Refining a minibinder against a nucleotide pyrophosphohydrolase

The binder covers a largely helical surface of a nucleotide pyrophosphohydrolase from Gammaproteobacteria, where aliphatic and aromatic side chains are interspersed with charged ones. All structures and effects described here are predictions from a model, and none has been checked by experiment.

Target sequence: MESFKALFDIARRKAEYDKNNTWYRGSETYFDALHKELEEVSEEIAKERLCYLEDELGDVLWNYLNILMALEKEQGIDPYSVLNRAVEKYQARVTAIENNGSWAEVKADQKEKLQQEYQGKMNEN

Starting binder, 68 residues: SDEERRERLFQRLFRQMRRLLRRYAESTDIDEQFFYAFAISLNGLAMDQAMDPGGDLRLAAAILAMFQ

Backbone model:
């Protein structure tokens, strides 16, 4: 927990620095890096090299945080909203399974509601 | 079988998700809430992979291991 908080704060500080750097390439670089790091994680699981696996998992987290910070700057996303949406989404799906419902049905309903939100018809009627 | 591995992996991820959601709900610290929301997001992605016949089981297993 303490290490995640520290890493998140470091990513915020880096993002503030990058606001003054017009050469910053934005989220695409971190997206490409994240994809490669996930492949590296799979390889290290197979090799059973604990310190290398831990290193790669840290890189996954770092790249994700940098993607969030870059997209906040580029497109105005809210990192808090990203996380809150994820919790709400998966809570509803897990609750469905617990009540002998369907993960897939809740997922489909959530996609429809998201489209309605985009069109500005959220919560009307 | 592949289907048996997917189901076993999904069940492990489901148990982990229930734990993560409980810890999120119990947390009163916003930084803890950020951590659990992040973990919940990745674990949910892994559950989608394990549920999908074409899903990436190695990715799902890596995510399971990350939050044990």

The binder's first helix lies along target residues V87 to E98. Its second runs from target M1 and F4, past L83 and Y90, to W103, and its third meets target L38, S42, I45 and L57. Each round makes replacements in the baseline, the best design so far, and is judged against it.

Following F35M/A62T in round 1, the target is predicted to be bound better. Binder M35 keeps the phenylalanine's contact with target F4 but loses M1. On the third helix, T62 reaches target V41 as well as I45, so its extra bulk may fill spare room. Either replacement could be responsible, and both enter the baseline.

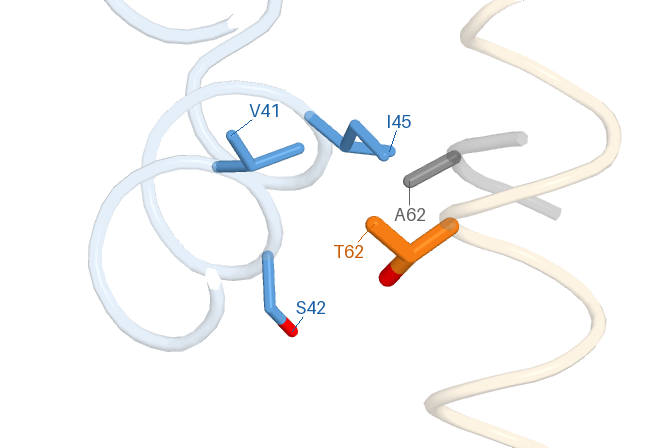
A62T beside target V41, S42 and I45, with the old side chain gray, the new one orange and target residues blue. Throughout, dashed lines are the polar contacts of just the one model drawn; the text follows the consensus of the predictions, so the two can differ.

Round 2, L21Q/M66L, weakens predicted affinity. Binder Q21 still meets target Q91 and V94 and adds a hydrogen bond to the backbone of Y90, while L66 stays against target L57. Several contacts slip elsewhere, including binder A37 with target L83. The new bond may not repay the loss of leucine's hydrophobic surface.

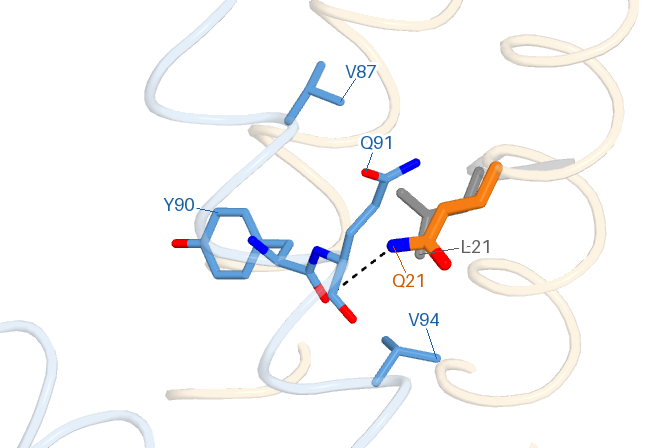
L21Q with target V87, Y90, Q91 and V94.

Round 3 brings L21A/S41Q, which is expected to worsen binding. Alanine at binder position 21 loses target V94 and only grazes Q91. Binder Q41 reaches farther than serine, resting on target A86 and hydrogen bonding to Y64, but the lost packing plausibly outweighs this gain.

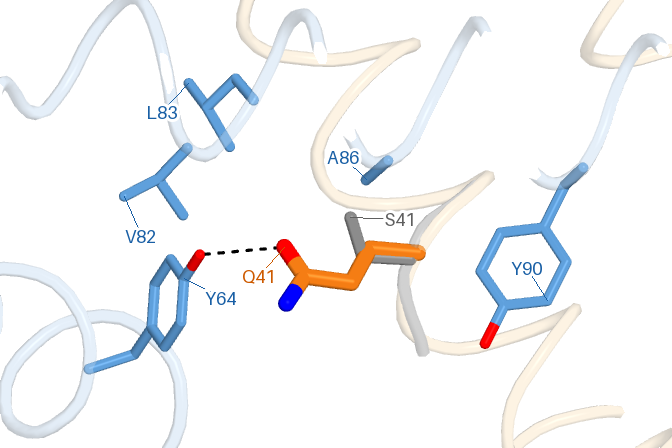
S41Q with target Y64, L83, A86 and Y90.

The modeled complex suggests that F38L/I40D, in round 4, loosens binding. Binder L38 keeps target F4 and Y64 and exchanges L61 for L83. Binder D40 largely gives up the isoleucine's hold on target V87 and Y90, a greasy patch likely to suit a short, charged side chain poorly.

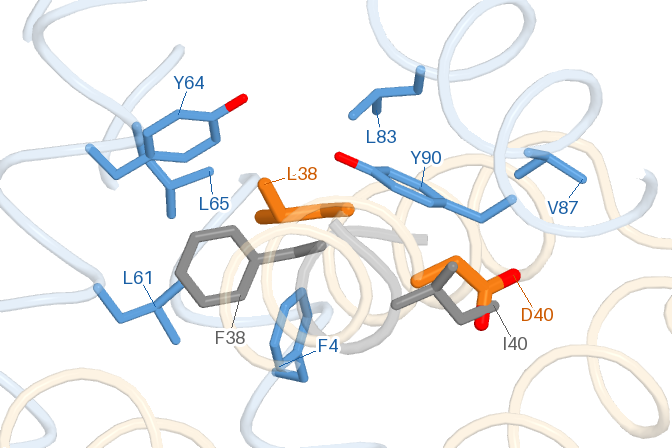
F38L/I40D with target F4, L61, Y64, L83, V87 and Y90.

After F14Y/F38Y in round 5, the target should be bound about as well as before, by prediction. Binder Y14 retains target I97 but not V94 or E98, and binder Y38 retains target L61 and Y64 but not F4. A backbone hydrogen bond appears between binder L45 and target Y90. Gains and losses may cancel, and the baseline stands.

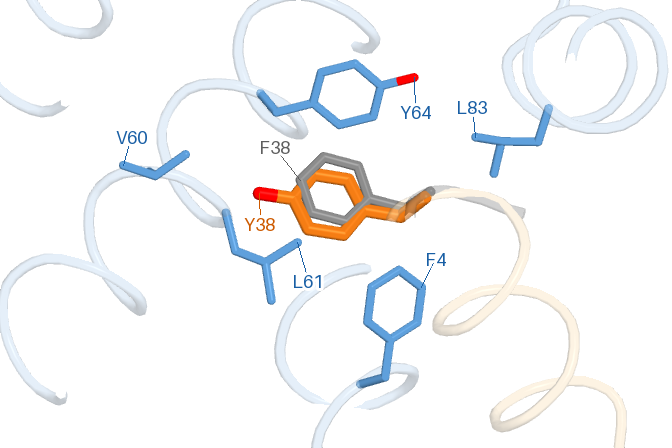
F38Y with target F4, V60, L61, Y64 and L83.

In round 6, D31E/M51E leaves computed affinity about as it is. Binder E31 lies against target K5 as the aspartate did, and binder E51 takes over the methionine's contact with target W103. Neither new carboxylate forms a salt bridge, and the pair is not kept.

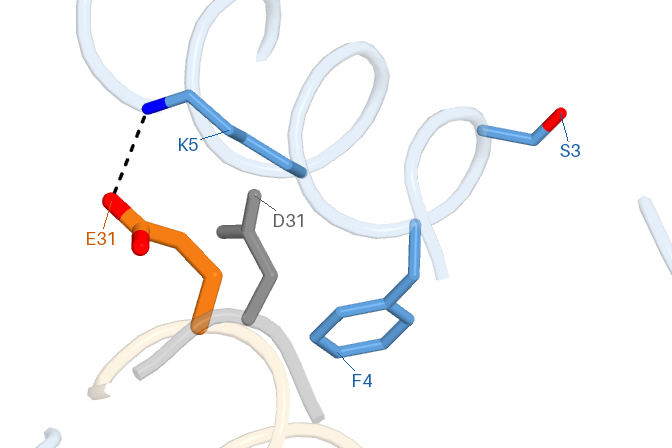
D31E with target S3, F4 and K5.

Consider Y24W in round 7, which tends to leave modeled binding alone. The tryptophan rests on target V87 just as the tyrosine does. The larger ring is tolerated but finds no new partner, so Y24 stays.

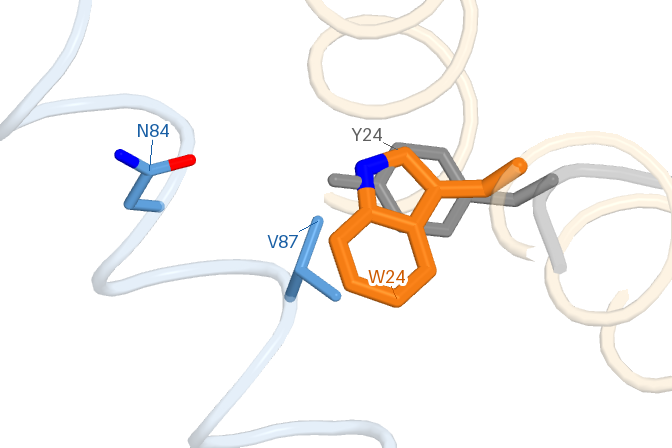
Y24W with target N84 and V87.

The model suggests that A37I/R58P, in round 8, loosens binding. Binder I37 adds target V87 to its contact with L83, but binder P58 loses the arginine's hydrogen bond to target S42 and makes no lasting contact. Proline also lacks the backbone NH that a helix relies on, so it may disturb the third helix.

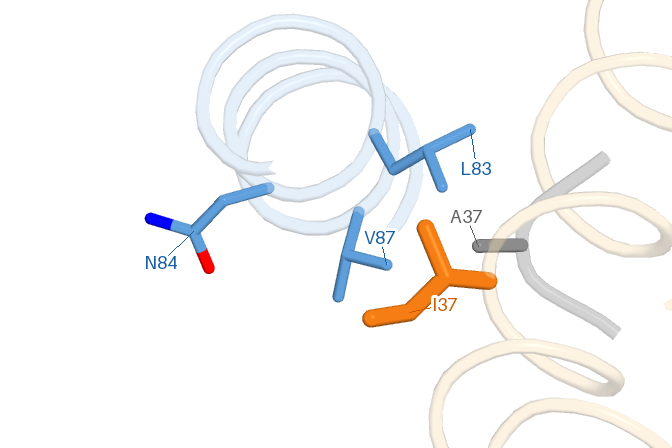
A37I with target L83, N84 and V87.

Following I40E/G44Y in round 9, the target is predicted to be bound far worse. The model cannot place this binder reliably, so its contacts are unknown. In the baseline, binder I40 covers target V87 and Y90, and binder G44 skims target Y90 and W103. A charge at the first site or a bulky ring at the second could each upset the fit.

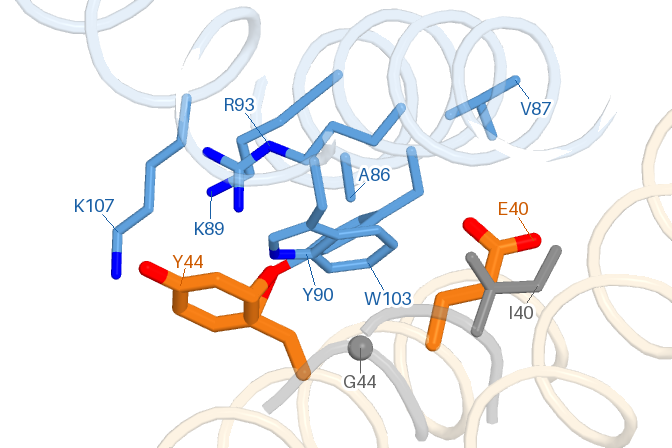
I40E/G44Y with target V87, Y90, R93 and W103.

Round 10, G44I/R58E, sharply weakens predicted affinity, again with no dependable placement. Glutamate reverses the charge of the binder residue that hydrogen bonds to target S42. Isoleucine adds bulk near target Y90 and W103, which makes crowding at binder position 44 a suspect shared with the previous round.

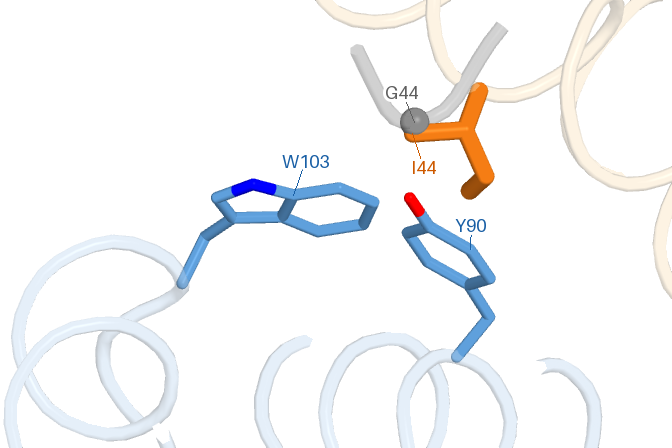
G44I with target Y90 and W103.

Round 11 tries Y24F/F34I, which is expected to worsen binding. Binder F24 still touches target V87. Binder I34 keeps target F8 and L83 and picks up Y80, but loses F4, L65 and L68. The smaller, branched side chain probably fills this hydrophobic pocket less fully than a ring, although the missing hydroxyl at position 24 could also matter.

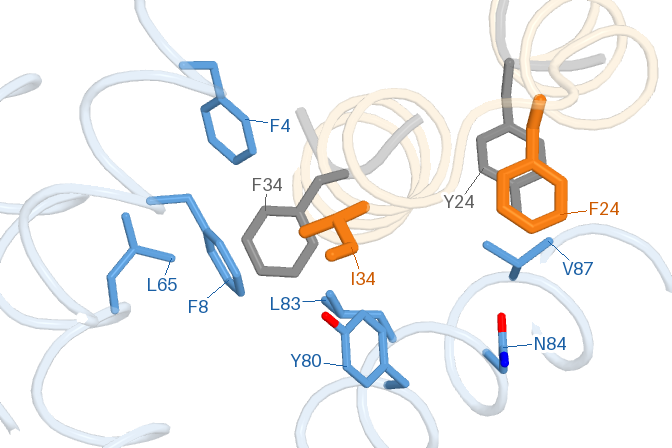
Y24F/F34I with target F4, F8, L65, Y80, L83 and V87.

The modeled complex suggests that I30R/L45V, in round 12, does not appreciably change binding. Binder R30 leans on target Y80, which the isoleucine only brushed, and binder V45 remains as marginal to target Y90 as the leucine was. Neither is carried forward.

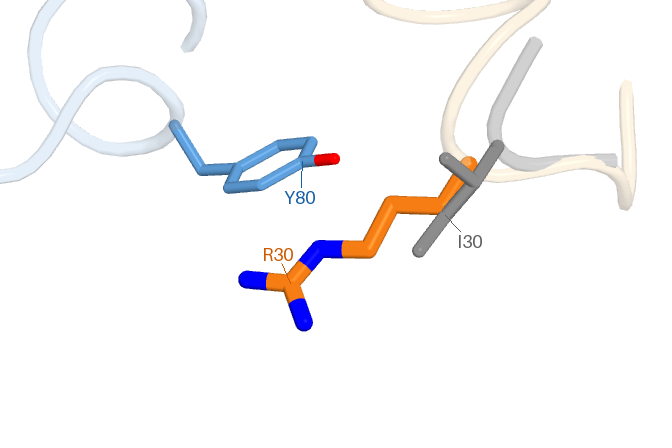
I30R near target Y80, with the old binder laid onto the new pose.

With R18Q/F38Y in round 13, the target is predicted to be bound better. Binder Q18 turns a salt bridge with target E98 into a hydrogen bond, and binder Y38 keeps the ring's contacts with target F4, L61 and Y64. These contacts do not explain the gain. F38Y was part of a neutral pair earlier, but neither replacement is tested alone, so they share the credit and both join the baseline.

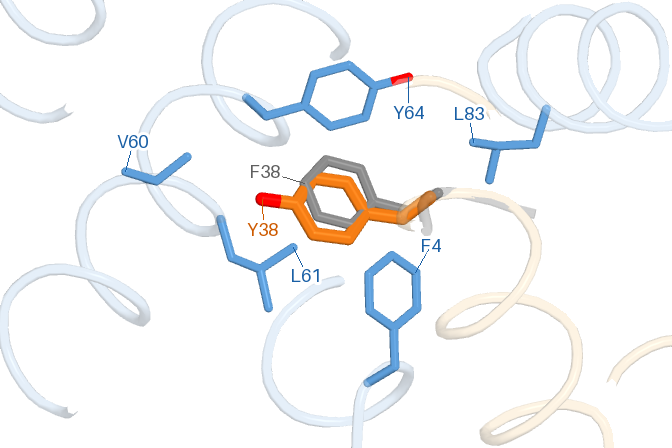
F38Y with target F4, V60, L61, Y64 and L83.

In round 14, F14A/G44L greatly weakens computed affinity and leaves the binder's position uncertain. Alanine removes the ring that covered target V94 and I97, while leucine puts a side chain where glycine faced target Y90 and W103. A gap, a clash or both could be the cause.

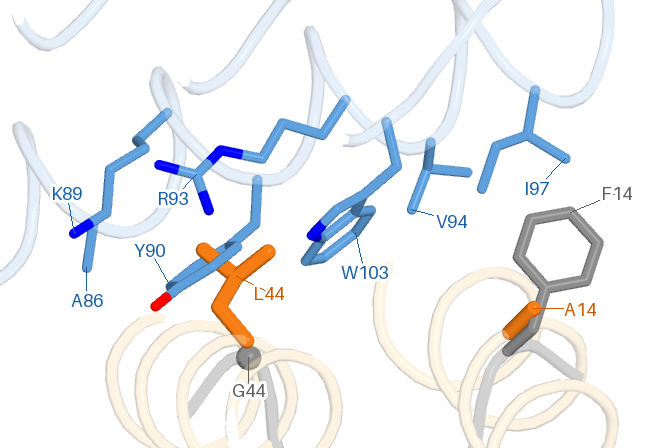
F14A/G44L near target Y90, V94, I97 and W103, with the variant laid onto the earlier design's pose.

Consider L21Q by itself in round 15, which worsens modeled binding. The glutamine keeps target Q91 but loses V94. This isolates the cost of the replacement and, with the earlier alanine result, suggests that binder position 21 needs a sizable hydrophobic side chain.

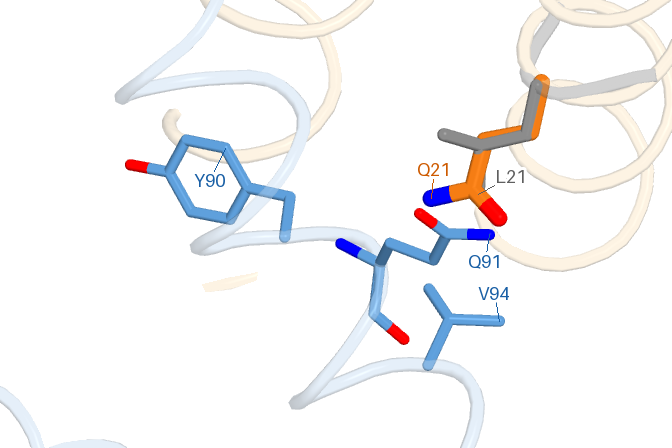
L21Q near target Y90, Q91 and V94, with the old binder laid onto the new pose.

The model suggests that G44V, in round 16, loosens binding drastically, with no trustworthy arrangement of the complex. Here a single valine is enough, and tyrosine, isoleucine and leucine all accompanied the same result. Glycine probably lets the second helix approach target Y90 and W103 more closely than these side chains allow, so its faint contacts understate its importance.

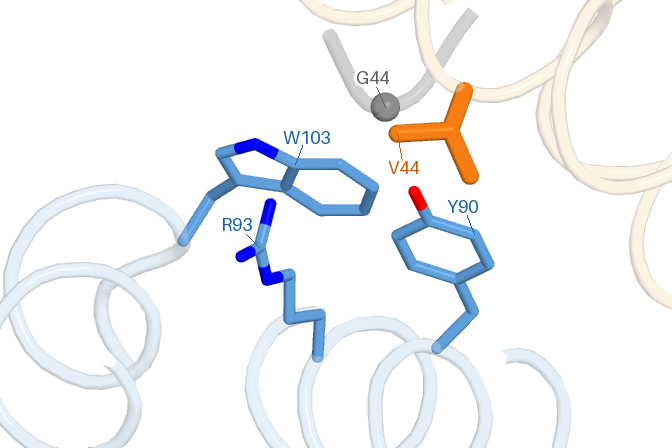
G44V with target Y90, R93 and W103.

Following Y24I/L45T in round 17, the target is expected to be bound worse. Binder I24 still meets target V87, but binder T45 lacks the backbone hydrogen bond that L45 makes to target Y90 in this baseline. Losing the ring or slightly shifting the helix could account for the decline.

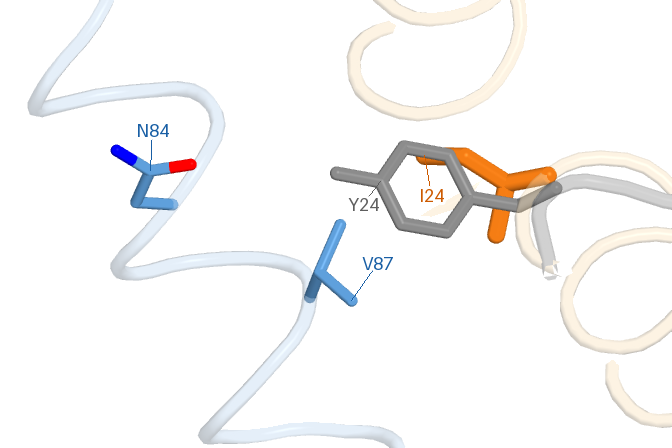
Y24I with target N84 and V87.

Round 18, D31Q/M66Y, strongly weakens predicted affinity. Binder Q31 stays against target K5 and adds a hydrogen bond to D9, while binder Y66 keeps target L57 but loses V60. A rigid ring may fit there less well than methionine, and a negative charge near the lysine is gone, but the contacts do not fully explain so large a drop.

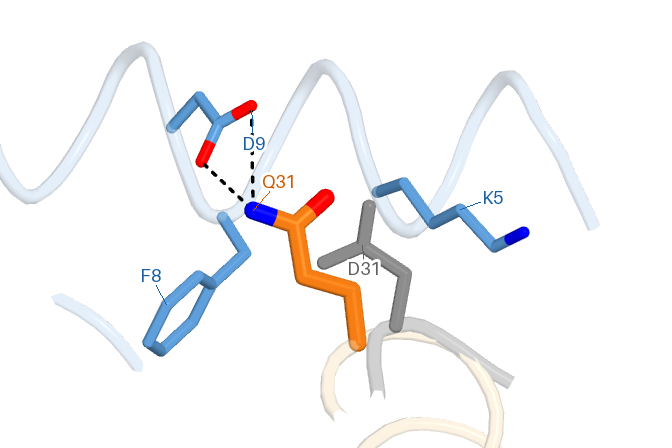
D31Q near target K5, F8 and D9, with the old binder laid onto the new pose.

Round 19 brings F34Y, which is predicted to improve binding greatly. The ring stays with target Y80 and L83 and exchanges F8 for F4, and binder T62 gains contact with target S42. Tyrosine preserves the aromatic shape that isoleucine lacked and may seat it better. No hydrogen bond from its hydroxyl is seen, so the size of the gain remains unexplained. The replacement is kept.

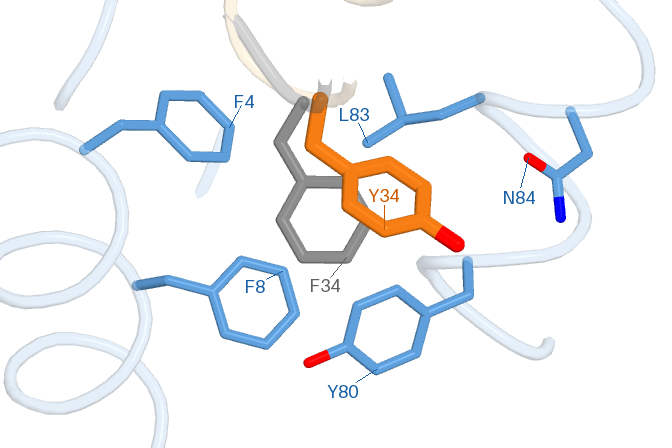
F34Y with target F4, F8, Y80, L83 and N84.

The best design overall carries R18Q/F34Y/F35M/F38Y/A62T. It is predicted to bind far better than the starting binder, and its interface is modeled with confidence.

Final binder: SDEERRERLFQRLFRQMQRLLRRYAESTDIDEQYMYAYAISLNGLAMDQAMDPGGDLRLAATILAMFQ

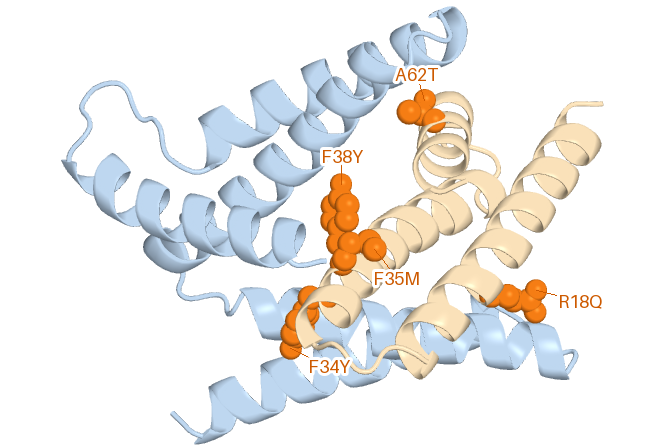
The whole final complex, with the target pale blue, the binder pale orange and side chains that differ from the start as orange spheres.

For this target, the predictions favor aromatic rings at binder positions 34 and 38, against target F4, L61, Y64, Y80 and L83, with the clearest support for tyrosine at 34. They favor glycine at binder position 44 and leucine at 21, along with hydrophobic F14, M17 and I40 and an aromatic residue at 24 to cover the target helix from V87 to I97. Binder M35, T62 and M66 extend the packing. Binder Q18 hydrogen bonds to target E98, and binder D48, never varied, forms salt bridges with target R93 and K107.

The predictions argue most firmly against bulk at binder position 44 and a small or polar residue at 21. Evidence from paired replacements also discourages acids at 40, isoleucine at 34, proline at 58 and tyrosine at 66. On this surface, a close hydrophobic fit appears to count for more than an added hydrogen bond.